Interviewer: What is the target?

Designer: A tRNA-uridine aminocarboxypropyltransferase from Simiduia, possibly just one domain of it. The binder, a nanobody, is modelled against a site of helices and neighbouring loops.

Interviewer: The target sequence is: MRALCPHCRLSATACLCASAVPLRAATELLVLQHPDEVRHPKNTLRLARLCLPEIQVRVGESPQDFADLPQWIGSRRALLCYPDDTSATLEQVAPPELLIFIDATWRKAYKILQLNPWLQALPRCHFDAAPEGDYRLRKTSRAGGLSTLEAIAYGLNCVESADYSALNQLQALWVERMQGFMPEDVRQRYEP

The starting nanobody is: QVQLVESGGGLVQAGGSLRLSCAASRRTFFNYYYAWFRQAPGKEREFVAKINFSGSDTTYGDSVKGRFTISRDNAEYLVYLQMDSLKPEDTAVYYCAAERIFGGYDDGSGRWYWGQGTQVTVSS

Predicted structure:
């Protein structure tokens, strides 16, 4: 068993912690993380937390797993980033105090939403101006078109009119380091 | 939608050089791999070059190896194609293209998003 960095979960030679630029967000962030994502090798929430350690994470699926959250959210103006027929364009609404994301595949995010009435009651948002990822978080697109890290970066950029591209740079470096440890034929799947 | 704007095309003599630029949006620049493709009249679009985030890993089409160099400036959100020792066979519309770094196999990875293209004409 090889030792992994407890923060970025990469080996010592691939560790990204020194490359993570510390960021501070005025907007609070909550991520509901499906249990299957916690150790998923392509999970990006861990990377986002290297730059934004104050992101609140709750692992679970059922109301029992999230029992504290309605009280923890309190009276803050919160938006759930979940595109549907009722969701508002984040670029066009008053900035929220709290953005909520679901770190899960589309089907598992839907199940989390269906199991949790308090979550269903929250106002929802989608992104209008994001290139390609825009339509993946649009009313008609799968929510899984952006990685969780990408969605957080774009959401904060929208709400705060500020540059969070350090998150995206860290993700790009992470993918690059994973490709450097992969067999040549696996790497070729990301090329034309 | 991804916005890619090519520049630097034009008319050049055989044996000459030209440098193409591709400008991408600051918000999304780091979400994509970038590549150059070209299309000569009556031919299919052909891969020219591709570059990773750090610039440490580049791939070239066989017809341009040793003559063309892809590079990137992450601070300015630019990707370049330096074309040296140009030949009349290099005459084509050159396209900047982007493919998602992260979007998974389940979402149709391998889809390229294209710029409008810039004409390169190499005369004898």
């Amino acid at each position: 068993m090889r030792a992994l960095c407890p923060h970025c979960r990469l080996s010592a030679t691939a560790c990204l912690c020194a490359s993570a630029v510390p960021l501070r967000a005025a907007t609070e962030l909550l991520v509901l993380q499906h249990p299957d994502e916690v150790r998923h090798p392509k999970n990006t929430l861990r990377l986002a937390r290297l730059c934004l350690p104050e992101i609140q994470v709750r692992v679970g699926e059922s109301p029992q797993d999230f029992a504290d959250l309605p009280q923890w959210i309190g009276s803050r103006r919160a938006l759930l980033c979940y595109p549907d027929d009722t969701s508002a364009t984040l670029e066009q609404v008053a900035p929220p105090e709290l953005l909520i994301f679901i770190d899960a595949t589309w089907r598992k995010a839907y199940k989390i939403l269906q199991l949790n009435p308090w979550l269903q009651a929250l106002p929802r948002c989608h992104f209008d101006a994001a290139p390609e990822g825009d339509y993946r978080l649009r009313k008609t697109s799968r929510a899984g078109g952006l990685s969780t890290l990408e969605a957080i970066a774009y959401g904060l950029n929208c709400v705060e009119s500020a540059d969070y591209s350090a998150l995206n740079q860290l993700q790009a470096l992470w993918v690059e380091r994973m490709q450097g440890f992969m067999p040549e034929d696996v790497r070729q799947r990301y090329e034309p | 939608q991804v916005q890619l704007v090519e520049s630097g095309g034009g008319l050049v003599q055989a044996g000459g050089s030209l440098r193409l630029s591709c400008a991408a949006s600051r918000r999304t620049f780091f979400n994509y791999y970038y590549a150059w493709f070209r299309q000569a009249p009556g031919k299919e679009r052909e891969f020219v070059a591709k570059i990773n985030f750090s610039g440490s890993d580049t791939t070239y089409g066989d017809s341009v190896k040793g003559r063309f160099t892809i590079s990137r400036d992450n601070a300015e959100y630019l990707v370049y194609l330096q074309m040296d020792s140009l030949k009349p066979e290099d005459t084509a519309v050159y396209y900047c293209a982007a493919e998602r770094i992260f979007g998974g196999y389940d979402d149709g990875s391998g889809r390229w998003y294209w710029g409008q293209g810039t004409q390169v004409t190499v005369s004898s």

How should we read the results?

Designer: Every structure and outcome here is computed, not measured. Numbering runs sequentially along each chain, without an antibody scheme. Each candidate carries a replacement in the nanobody and is compared with the parent, the best design so far.

Interviewer: N31 in CDR1 hydrogen-bonds to target N168. What does N31Q do?

Designer: It is expected to hurt, so N31 stays. No reliable pose emerges; perhaps the longer amide fits that spot less well.

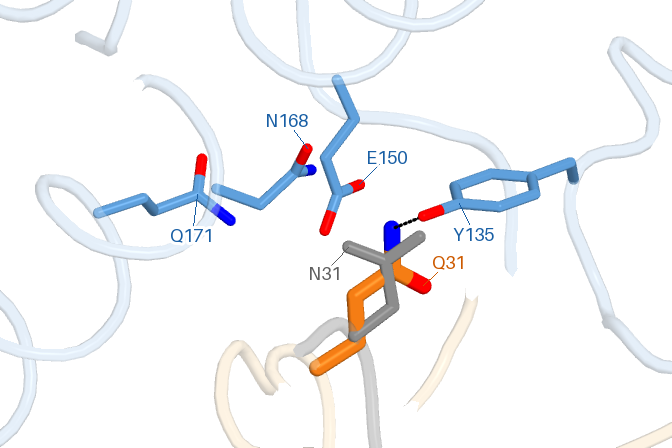
N31Q near target E150 and N168, with the old side chain gray, the new one orange and target residues blue. Only one of the repeated predictions is pictured each time, with dashes for its possible hydrogen bonds; only those that persist from model to model count as bonds in the text.

Interviewer: In CDR3, F102 lies against target K42, T44, S147, Q171 and W174. What about F102L?

Designer: That is predicted to strengthen binding, and the candidate becomes the parent. The pose shifts, and leucine touches just Q171. Possibly a smaller hydrophobic group lets the loop settle more comfortably.

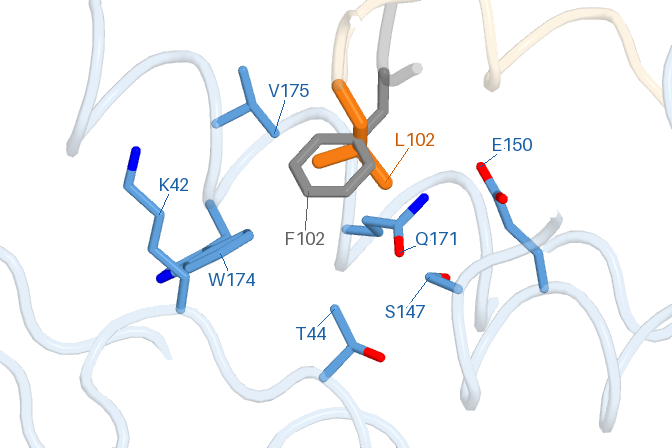
F102L with target T44, S147, Q171 and W174.

Interviewer: Its neighbour I101 rests on target Q171, A172 and V175. And I101E?

Designer: Expected to hurt badly, leaving no dependable pose. A carboxylate probably pays heavily to shed water against alanine and valine. We keep isoleucine.

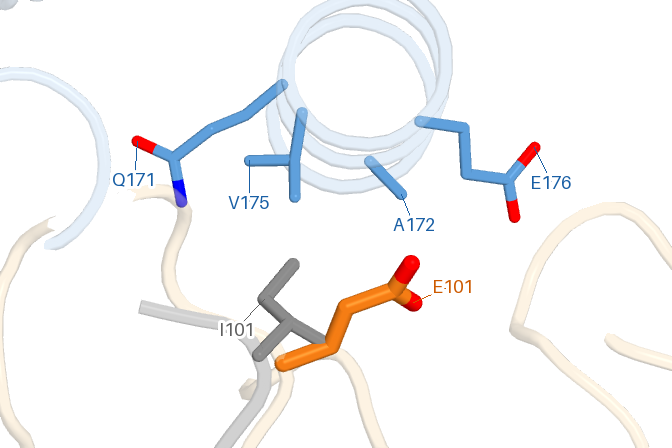
I101E with target Q171, A172 and V175.

Interviewer: In this parent, N31 touches target E150 as well as bonding to N168. How does N31K fare?

Designer: It is predicted to weaken binding sharply and is dropped. The complex has no convincing arrangement, despite the nearby acid. Lysine may be too long or too costly to bury.

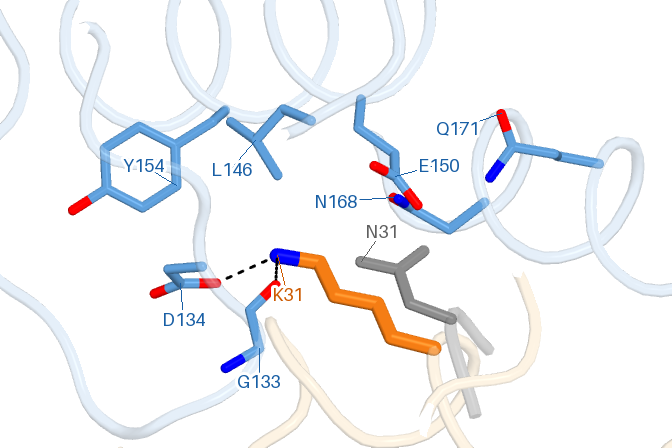
N31K with target D134, E150 and N168.

Interviewer: Y32 in CDR1 has no consistent contact with the target. What happens with Y32E?

Designer: It is expected to hurt greatly, so tyrosine remains. The pose becomes uncertain, which the contacts don't explain. The ring might support the nanobody's own loops.

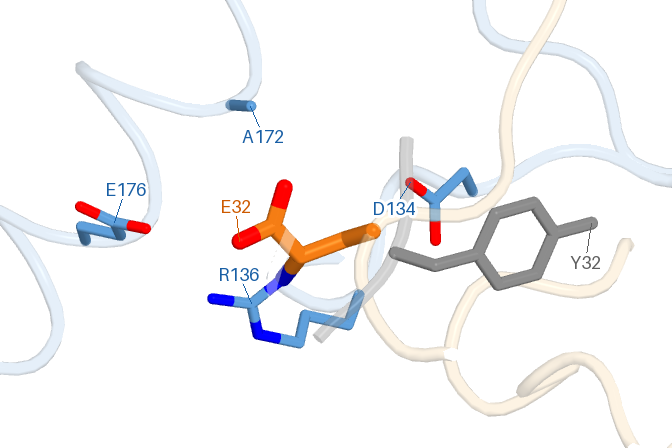
Y32E with target D134, R136 and E176.

Interviewer: F53 in CDR2 covers target Q169, A172 and L173. What of F53Y?

Designer: This one is expected to help and gives us a new parent. In a shifted pose, tyrosine keeps that packing, hydrogen-bonds to Q169, and meets E176 through packing and a backbone hydrogen bond. A ring with a polar tip seems suited to this partly polar surface.

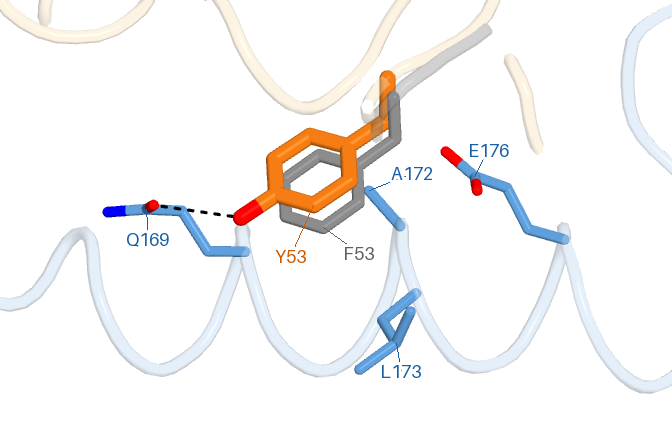
F53Y with target Q169, A172, L173 and E176.

Interviewer: Y33 in CDR1 now leans on target F181 and M182. Suppose we make Y33R?

Designer: Binding is predicted to weaken severely, with no trustworthy pose, and Y33 is kept. Charged arginine is probably a poor partner for those greasy side chains.

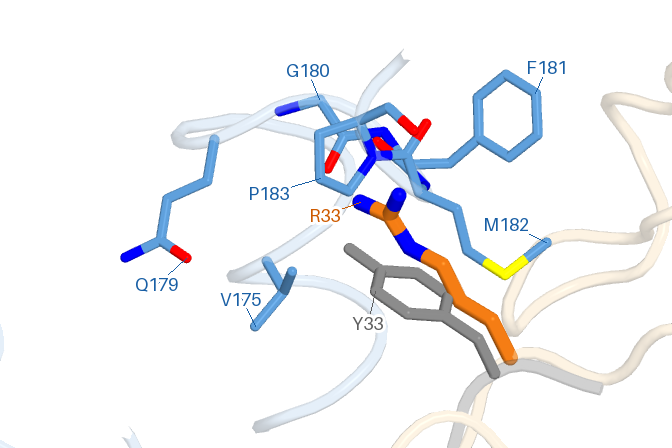
Y33R laid onto the earlier design's pose, with target Q179, F181 and M182.

Interviewer: Back to L102, which touches target Q171. What does L102R bring?

Designer: It is expected to hurt a great deal, so leucine stays. The nanobody finds no clear placement. Given the phenylalanine result, I infer that this position prefers something compact and uncharged.

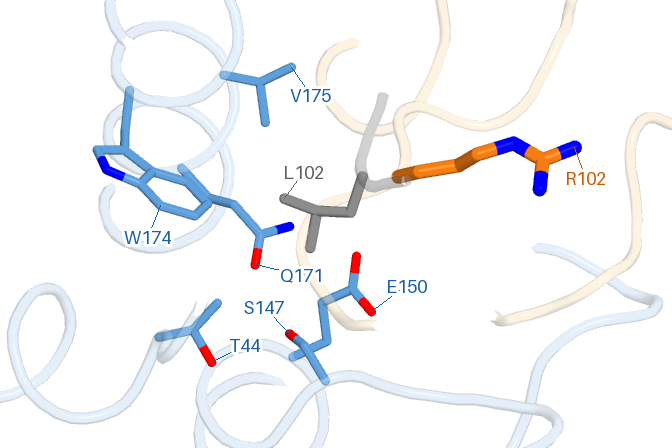
L102R with target E150, Q171 and W174.

Interviewer: G103 in CDR3 makes no lasting target contact. How about G103Y?

Designer: That is predicted to weaken binding greatly and is discarded. Tyrosine does hydrogen-bond to the backbone of target C81 and I102, and packs against target C81, F101, L146 and A151. But the pose moves, and the nanobody's I101 loses target V175. Fitting the ring may disrupt the existing interface.

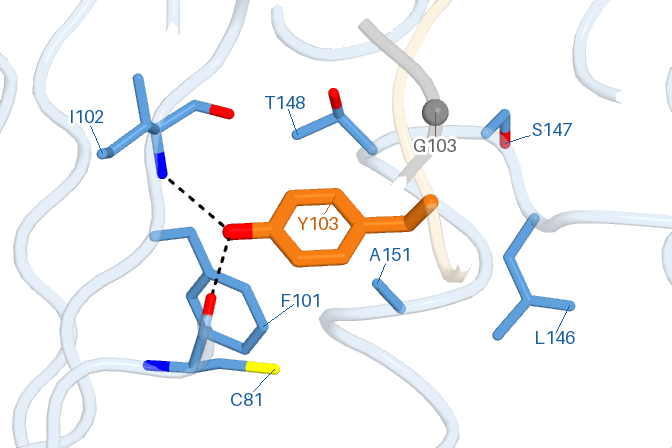
G103Y with target C81, F101, I102 and L146, the old binder laid onto the new pose.

Interviewer: Y53 hydrogen-bonds to target Q169 and E176 and lies over A172 and L173. What about Y53L?

Designer: Expected to hurt substantially; we retain tyrosine. Leucine reaches only Q169 and A172 in an altered pose. The nanobody's Y33 gains contact with target E176, but its S54 loses its hydrogen bonds there. The broad ring probably helps hold CDR2 in place.

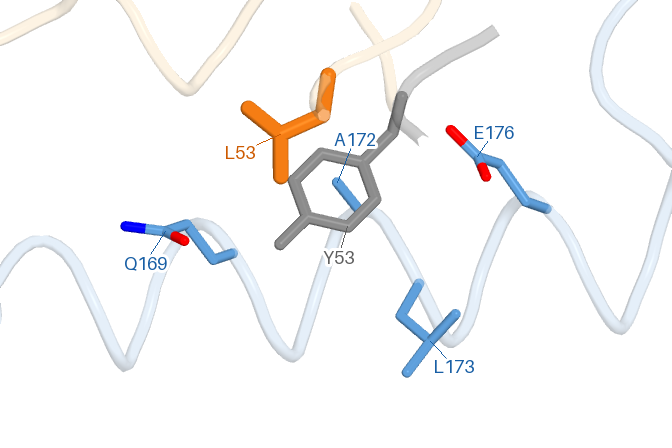
Y53L with target Q169, A172, L173 and E176.

Interviewer: Returning to G103, with no regular partner on the target, what does G103V do?

Designer: It is predicted to weaken binding, though less than tyrosine, so glycine stays. Valine meets target Q171 and W174, and the pose changes. Both results suggest the loop needs glycine's small size or backbone freedom.

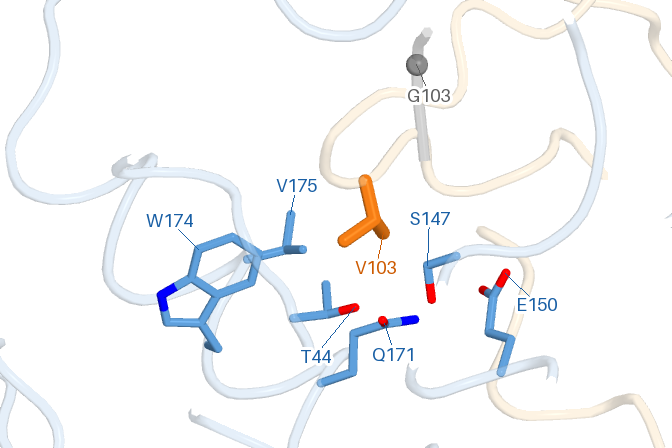
G103V with target Q171 and W174, the old binder laid onto the new pose.

Interviewer: N31 still touches target E150 and bonds to N168. And N31L?

Designer: Predicted binding is essentially unchanged, and the parent stands. Leucine packs against target P131, E150 and N168. As the pose adjusts, the nanobody's D107 meets target R142, while its Y33 and N52 leave F181. The hydrogen bond looks dispensable. Size may matter more, since leucine resembles asparagine in shape, whereas glutamine and lysine are longer.

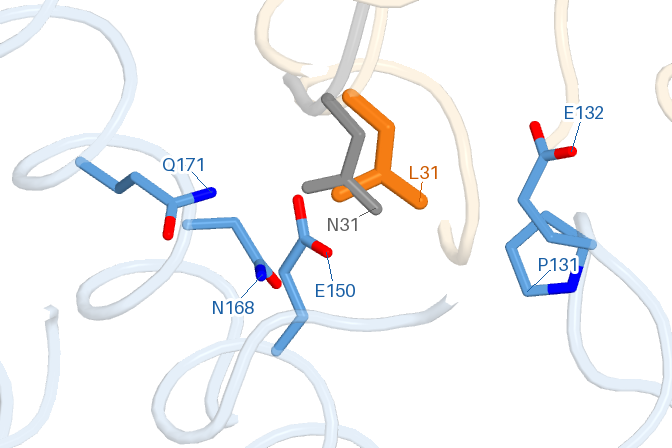
N31L with target P131, E150 and N168.

Interviewer: W112 in CDR3 sits against target R189 and Y190. What comes of W112Y?

Designer: It is expected to make little difference and isn't carried forward. Tyrosine has no persistent target contact, so that packing near the target's tail probably contributes little.

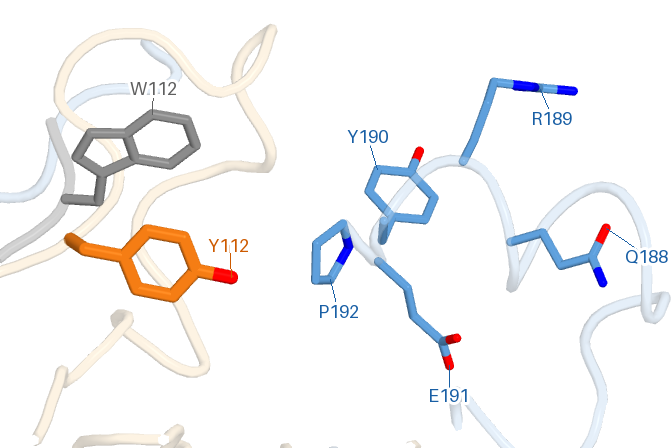
W112Y with target R189 and Y190.

Interviewer: R27 in CDR1 hydrogen-bonds to target Y154 and N157 and packs against Y154. How does R27Y compare?

Designer: It is expected to help, making this candidate the parent. Tyrosine rests on N157, the pose shifts, and the nanobody's Y33 and N52 lose target F181. These contacts don't readily account for the gain.

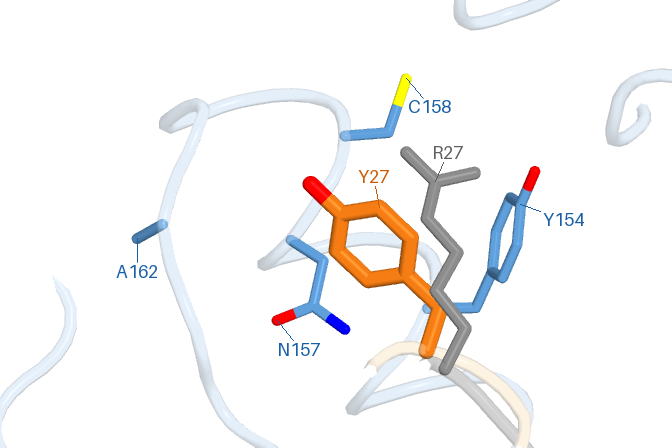
R27Y with target Y154 and N157.

Interviewer: S56 in CDR2 only grazes target E176. What about S56D?

Designer: Predicted binding stays about level, so serine remains. Aspartate puts a negative charge near E176, while a change in pose brings the nanobody's N52 against that glutamate. The new packing may offset some repulsion.

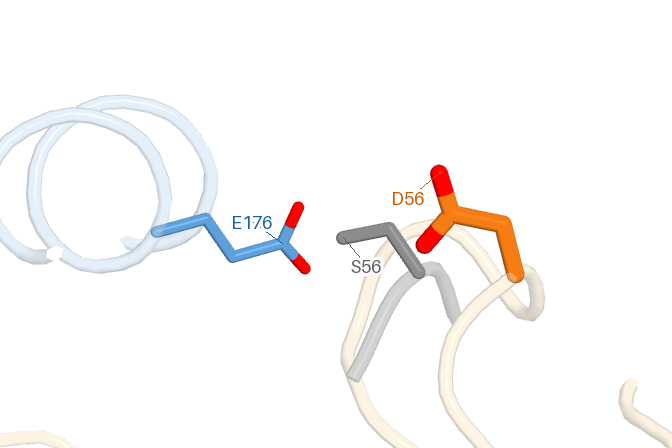
S56D with target E176.

Interviewer: Which design comes out best overall?

Designer: The one combining F102L, F53Y and R27Y. It is predicted to bind far better than the start, with a confidently modelled interface.

Its sequence is: QVQLVESGGGLVQAGGSLRLSCAASRYTFFNYYYAWFRQAPGKEREFVAKINYSGSDTTYGDSVKGRFTISRDNAEYLVYLQMDSLKPEDTAVYYCAAERILGGYDDGSGRWYWGQGTQVTVSS

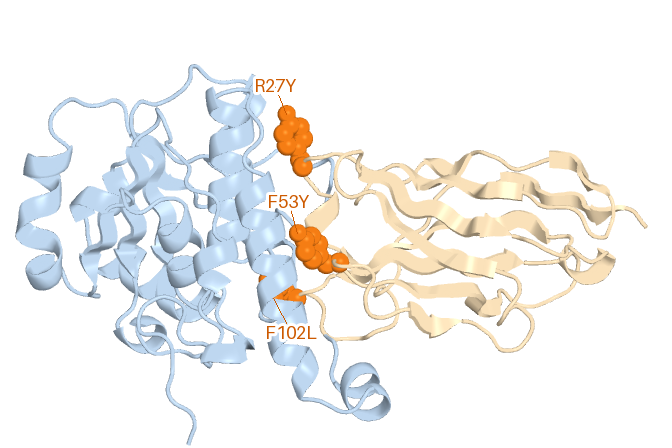
The final complex, with the target pale blue, the binder pale orange and side chains that differ from the start as orange spheres.

Interviewer: So what does this target want from a binder?

Designer: The predictions favor close packing along the target helix from S165 to Q179. On the nanobody, that means aromatic F30 over S165, N168 and Q169, short N31 at N168, tyrosine at 53 over Q169 to L173, hydrophobic I101 on A172 and V175, and compact L102 on Q171. They also favor tyrosine at 27, 32 and 33, and glycine at 103.

Polar contacts surround that core. The nanobody's N52 and S54 hydrogen-bond to target E176, and its Y33 to Q179. Its R100 forms a salt bridge with target E150, and its R26 with D163, though neither arginine is tested by replacement.

Avoid the charged replacements tried at 31, 32, 33, 101 and 102, longer side chains at 31, leucine at 53, and bulk at 103, where extra contacts come with weaker predicted binding.